Side-chain changes in a minibinder against molybdopterin adenylyltransferase

The starting design is a 69-residue minibinder modelled against a bacterial molybdopterin adenylyltransferase. All structures and binding effects described here are computed, and only experiments could confirm them.

Starting design: SKDERFLRRALRDPDLAEFFKYVLVIIRIAAKALGGGRTPKAQRYKREAIQKFLRYRRAMLRKKARARQ

Target: MTPASPAACPATAITVSDRSSDGRREDESGRLLVEALRTHGYDVEAPVVVPDGVESVAGAIRAAVALGHRLVVTTGGTGMGPRDLTPEATKAVITRENPGLAELLRHEGARHTPYAAASRGVVGVVDWPAEQGVGGTLVVNLPGRPAAVKENMDVLGPLLGHLIDQVAGGDH

The two are predicted to dock like this:
């Protein structure tokens, strides 16, 4: 495994949580997400912490896309609560959905708890406008539970190098 | 610089202020991950990221202009 691969580039980690954004709860899931991304070679120092909601989450994803980051991973806001709107925010930004990857992550979660099936997380691609450059950004929703972040990143992490290369326009 | 003036003007636009706050936060986090804001690696990242942002913004403005015609 080479540390100079495409994986050694800035990525955006986003924590979606009303209580973490207000400072009322420690962001263990965001910490674990950053640790996992760094382990896989991505340059991430801390998550961006945003409140639940379509506007906040979509705004943060759009900001990462505008800056040319190739990878955005979110944690939180994927359940069945009325404030769990991360999938809706993500769908408002992505240009192509990858339901198979989302199903893979739910399947892995289900090996640990049947409640993983209730996650509404999505995976997709934001194709960049041609003026910005070639390719796009991969966006992945993860559940908010700390254990789920670790479990999902163990499956997703090894795949990311190849996926990001495809999204960036390599191996046409 | 022109890029700096653009960002300052965009932050004063109330319709776009929230989006640009996230832009600045993400730049800071990424630059810190690259060794802090004054390292050559972080400085190169900032310049390239700002250029990508400007191209993205320009593309979005052109898309809006065409949609109104």
């Amino acid at each position: 495994m080479t540390p100079a691969s495409p994986a050694a580039c800035p990525a955006t980690a986003i924590t979606v949580s009303d209580r973490s954004s207000d400072g009322r709860r420690e962001d263990e899931s965001g910490r674990l997400l950053v640790e996992a991304l760094r382990t896989h070679g991505y340059d991430v120092e801390a998550p961006v912490v945003v409140p639940d909601g379509v506007e906040s989450v979509a705004g943060a994803i759009r900001a990462a896309v505008a800056l040319g980051h190739r990878l955005v991973v979110t944690t939180g806001g994927t359940g069945m609560g009325p404030r769990d709107l991360t999938p809706e925010a993500t769908k408002a930004v992505i240009t192509r959905e990858n339901p198979g990857l989302a199903e893979l992550l739910r399947h892995e979660g289900a090996r640990h708890t049947p409640y993983a099936a209730a996650s509404r997380g999505v995976v997709g691609v934001v194709d960049w406008p041609a003026e910005q450059g070639v390719g796009g950004t991969l966006v992945v929703n993860l559940p908010g539970r700390p254990a789920a972040v670790k479990e999902n990143m163990d499956v997703l992490g090894p795949l990311l190098g190849h996926l990001i290369d495809q999204v960036a326009g390599g191996d046409h | 610089s022109k890029d700096e003036r653009f960002l300052r003007r965009a932050l004063r636009d109330p319709d776009l202020a929230e989006f640009f706050k996230y832009v600045l936060v993400i730049i800071r986090i990424a630059a810190k991950a690259l060794g802090g804001g004054r390292t050559p690696k972080a400085q190169r990242y900032k310049r390239e990221a700002i250029q990508k942002f400007l191209r993205y913004r320009r593309a979005m403005l052109r898309k809006k202009a065409r949609a109104r015609q």

The binder meets the target with its second and third helices. On helix 2, F19, Y22, V23, V25, I26 and I29 cover a largely nonpolar surface that includes target strand residues V48 and V50 and helix residues G59, A60, A63 and L67. On helix 3, A49, K52, F53 and Y56 gather around target A66 and L67, while binder R62 forms a salt bridge with target E131. Each variant is built on, and compared with, the template, meaning the best design so far.

1. I26M, in helix 2, scores far below the template. The isoleucine nestles among target T12, V48, A63, A64 and L67, whereas the variant cannot be placed reliably on the target. A long, flexible methionine may fit this hollow less well than a compact, branched side chain.

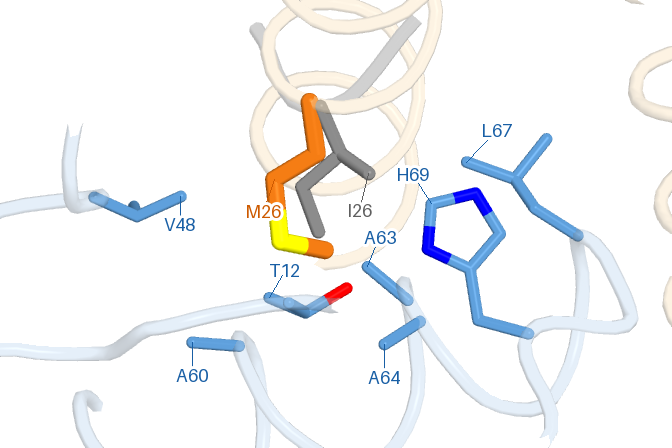
I26M laid onto the template's pose, with the old side chain gray, the new one orange and target residues, including V48, A63 and L67, blue. Here and below, any dashes link polar atoms that lie close in one sampled model; only those that persist from model to model count as bonds in the text.

2. K52Q with F53Y, in helix 3, is expected to hurt greatly. In the template, K52 rests on target L67, and F53 touches target A66 and shares a backbone hydrogen bond with it. The variant has no dependable pose, and the effect of replacing the lysine cannot be separated from that of adding a hydroxyl to the ring.

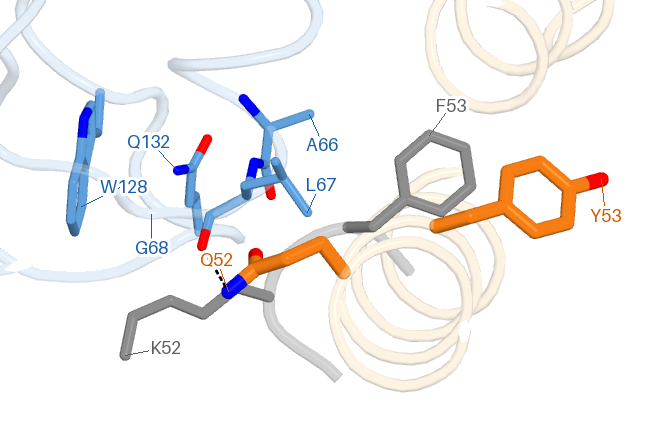
K52Q and F53Y near target A66, L67 and Q132.

3. For I26M with K52T, the predicted effect is strongly negative. Both original side chains touch target L67, and their replacements leave the binding arrangement uncertain. I26M alone already carries a large penalty, so this says little about threonine.

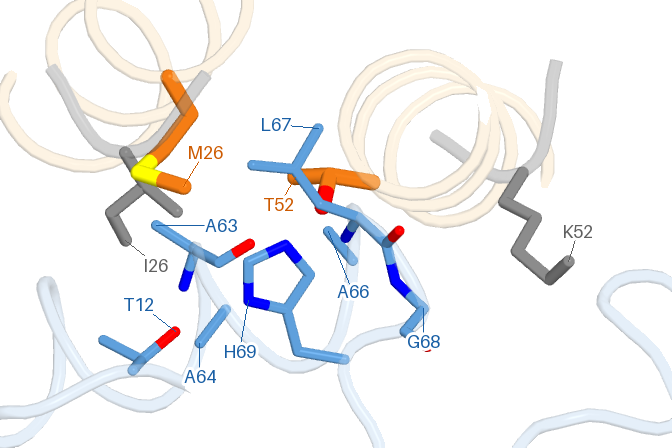
I26M and K52T laid onto the template's pose, near target A63, A64, A66 and L67.

4. F19N, in helix 2, scores far below the template. Phenylalanine lies against target R62 and A63, while asparagine reaches only the arginine, with a hydrogen bond. Binder F20 picks up contacts as A33 and A49 lose some. A polar amide also bonds well with water, so its new interaction may not repay the lost nonpolar packing.

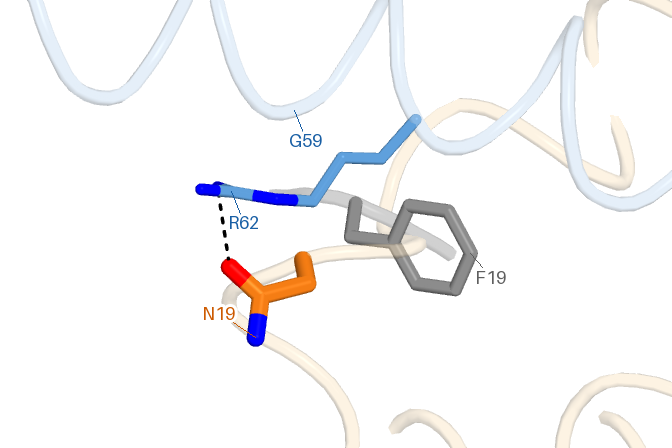
F19N beside target G59 and R62, with the old binder laid onto the new pose.

5. Y56L, in helix 3, is expected to hurt badly. The tyrosine spans target A66, P129 and Q132, and with leucine no convincing pose emerges. The smaller side chain probably lacks the reach and flat face to bridge the target's helix and loop.

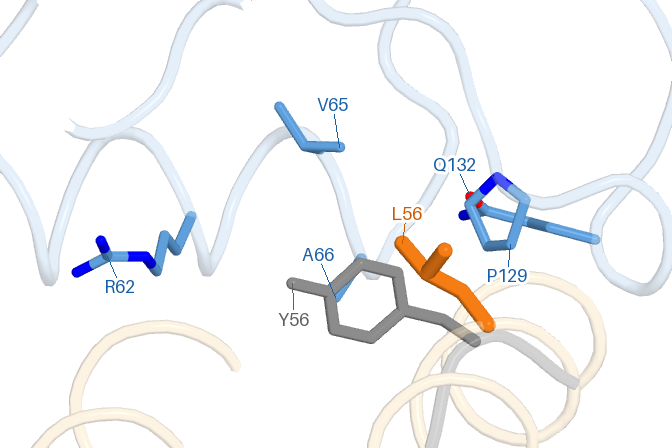
Y56L laid onto the template's pose, near target V65, A66, P129 and Q132.

6. R44S with R57A, in helix 3, scores above the template, and both mutations are carried forward. Neither position holds a steady contact before or after. Elsewhere, binder E18, I29 and M60 gain contact with target E55, E45 and R62 respectively, while V23 leaves target L67 and I26 leaves target T12 and V48. Removing arginines may ease repulsion within a very basic helix, but the contacts give no clear explanation, and neither mutation can be credited alone.

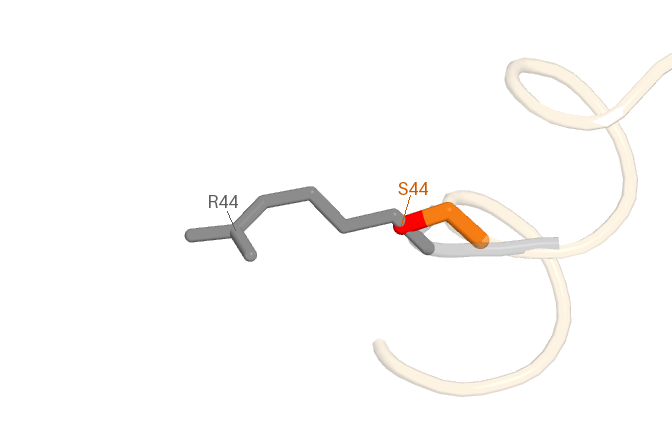
R44S with the old binder laid onto the new pose and no target residue close enough to draw.

7. D15T in helix 2 with R55D in helix 3 has a strongly negative predicted effect. D15 only grazes target E55, as R55 does target E131, and neither replacement keeps a steady contact. Among other shifts, binder Y56 loses target P129, though K52 gains a hydrogen bond to the backbone of target L67. An aspartate near the acidic target E131 may be repelled, but either mutation could be responsible.

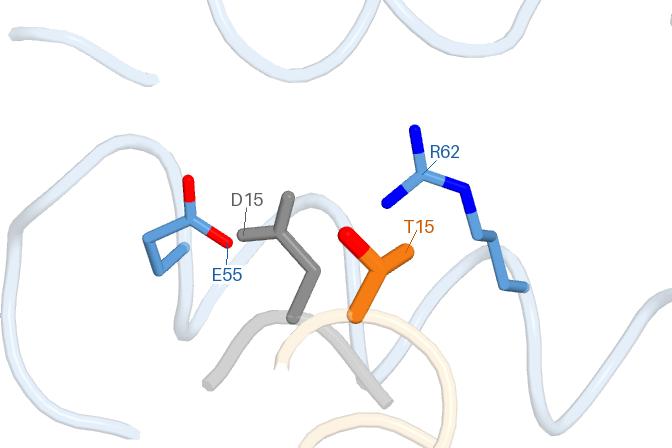
D15T near target E55 and R62.

8. Y56L, now on the template carrying S44 and A57, scores far below it. Here the tyrosine covers target V65, A66 and P129. With leucine, the binder adopts a different pose that puts this position against target E45 and L67. Together with variant 5, this suggests that the tyrosine helps fix where the binder sits.

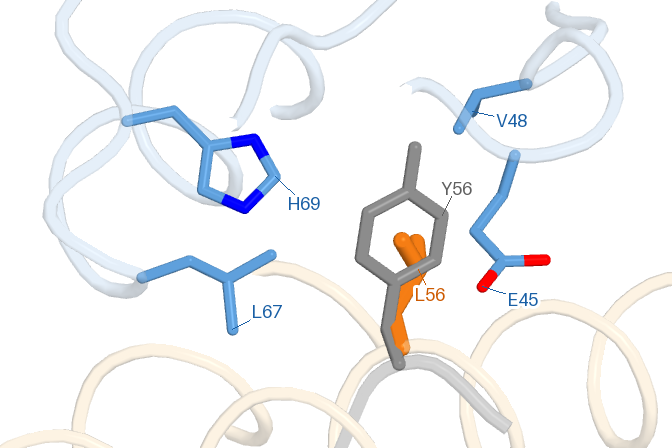
Y56L near target E45, V48, L67 and H69, with the old binder laid onto the new pose.

9. I26L is expected to help, and it joins the template. Leucine keeps the isoleucine's contacts with target A63, A64 and L67 and also reaches target V48. The two side chains are the same size, but leucine branches farther from the backbone and generally suits a helix better. Given the earlier result with methionine, the site seems to select for shape as well as nonpolar character.

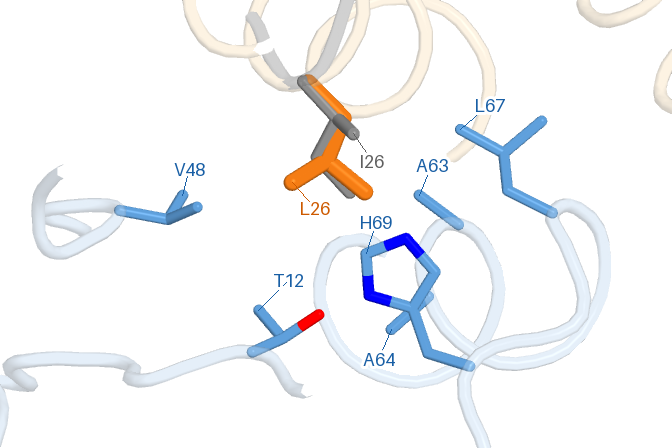
I26L among target V48, A63, A64 and L67.

10. A30K, in helix 2, scores about level with the template and is not kept. Alanine has no steady partner, while lysine forms a salt bridge with target E45, which binder A33 no longer touches. Surface salt bridges often add little, because the charges give up water and the side chains lose freedom, and that may apply here.

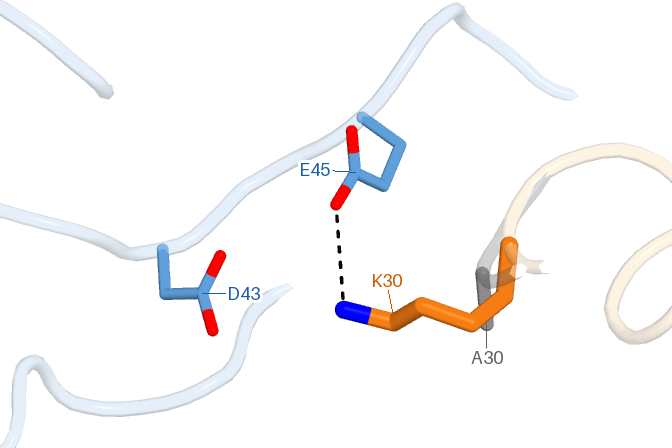
A30K near target D43 and E45.

11. The predicted effect of Y45L, in helix 3, is strongly negative. In this template the tyrosine only brushes target L67 and H69, and leucine holds on to neither. Binder V25, A33 and Y56 also lose contact with target V48, E45 and Q132 respectively. Such light contacts hardly explain so large a drop, although the ring may help position the binder's helices.

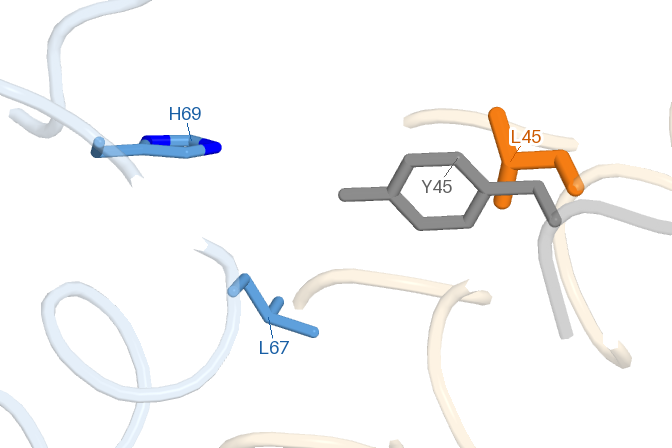
Y45L beside target L67 and H69.

12. F19A scores above the template and is carried forward. Phenylalanine touches target R62, A63 and A66, and alanine keeps only the arginine. However, binder D15 trades an unfavorable approach to target E55 for a salt bridge with target R62, and binder E18 reaches target G59. A small, helix-favoring side chain may let these neighbors settle, without the cost of placing asparagine's polar amide in the interface.

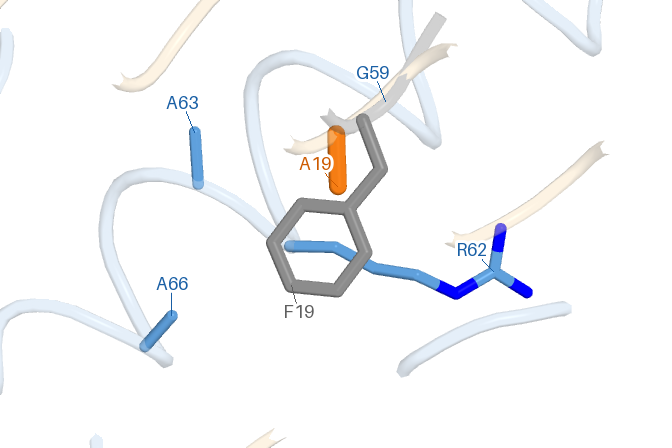
F19A near target G59, R62, A63 and A66.

13. L34W, in helix 2, is expected to make little difference, so leucine stays. Neither side chain steadily engages the target, and binder A49 slips away from target L67. Extra bulk seems to offer nothing where there is no surface to cover.

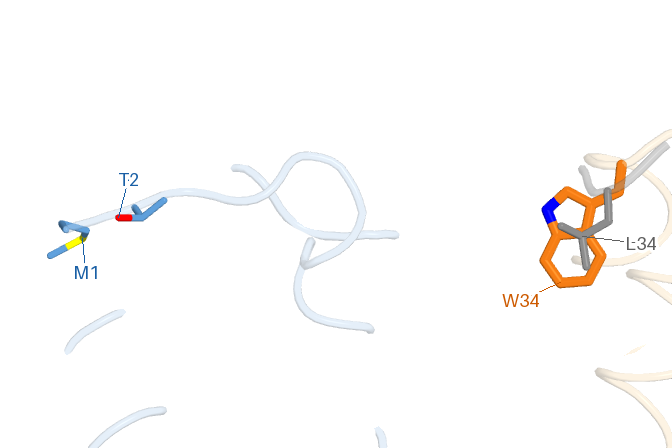
L34W with target M1 and T2.

14. For I29L in helix 2 with A59T in helix 3, the predicted effect is neutral, and the template stands. Leucine meets target A46 just as isoleucine does. Threonine keeps the alanine's contact with target P129 but not with E131, and binder A49 loses target L67. These modest changes appear to leave the main packing intact.

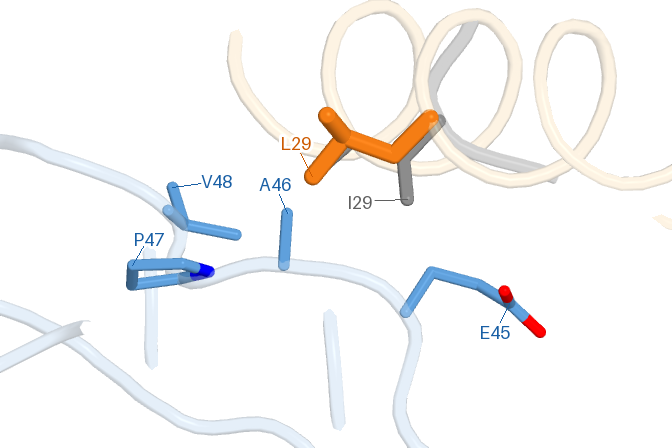
I29L beside target E45, A46, P47 and V48.

15. Y22M, in helix 2, scores about the same as the template and is not adopted. Tyrosine stretches over target V48, V50, S56, G59 and A60, while methionine covers only G59 and A60. Covering these small helix residues may be what matters, and a broad footprint need not make a side chain irreplaceable.

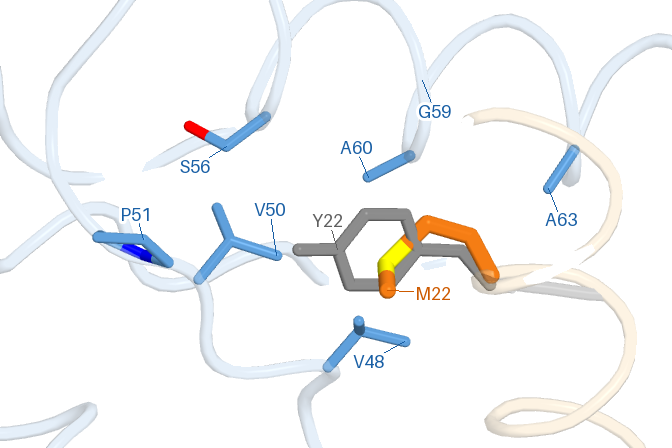
Y22M near target V48, V50, S56, G59 and A60.

16. I29L alone is expected neither to help nor to hurt, so isoleucine remains. Both side chains lie against target A46, and binder A49 again loses target L67. This loop contact seems less sensitive to branching than the hollow around binder position 26.

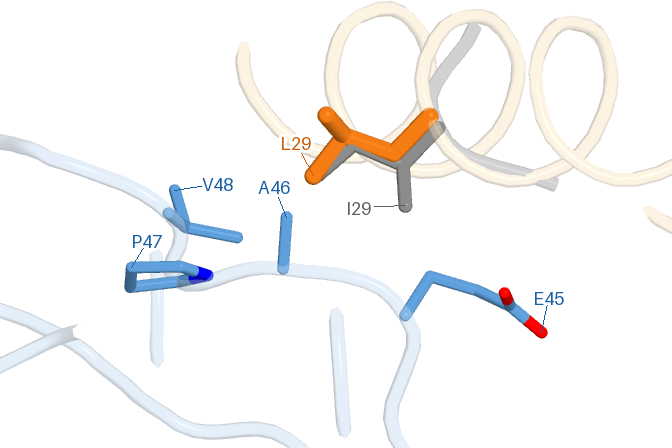
I29L on its own, near target E45, A46, P47 and V48.

17. V25Q with L34H, both in helix 2, scores on a par with the template, which is retained. Glutamine preserves the valine's contact with target V48, and histidine, like leucine, has no lasting partner. Position 25 may be exposed enough for the amide to stay in water while the carbon chain touches the target.

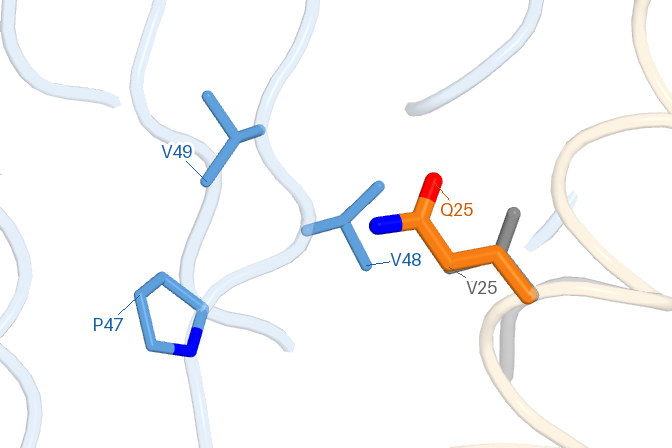
V25Q beside target P47, V48 and V49.

The best design overall is variant 12, which carries F19A, I26L, R44S and R57A. It scores far above the starting design, and its interface is predicted with confidence.

Final design: SKDERFLRRALRDPDLAEAFKYVLVLIRIAAKALGGGRTPKAQSYKREAIQKFLRYARAMLRKKARARQ

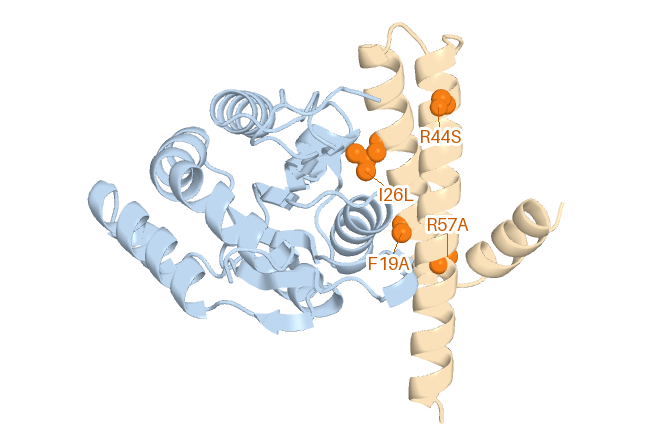
The final complex, with the target pale blue, the binder pale orange and the side chains that differ from the start as orange spheres.

The predictions favor a binder that covers the nonpolar surface around target V48, A63, A66 and L67 with well-fitted side chains. On helix 2, they prefer leucine at position 26 and a small alanine at 19, with D15 paired to target R62. Position 22 covers target G59 and A60 with either tyrosine or methionine, and position 29 meets target A46 with either isoleucine or leucine. On helix 3, they favor tyrosine at 56, against target V65 and A66, and also at 45, along with the serine and alanine pair in place of arginines at 44 and 57. The best model also keeps binder K52 on target L67 and binder R62 paired with target E131.

The predictions argue against methionine at binder position 26, asparagine at 19 and leucine at 45 or 56, and against the combinations K52Q with F53Y and D15T with R55D. Binder positions 25, 30, 34 and 59 accept the mutations tried, but neither an added salt bridge at 30 nor added bulk at 34 is expected to strengthen binding.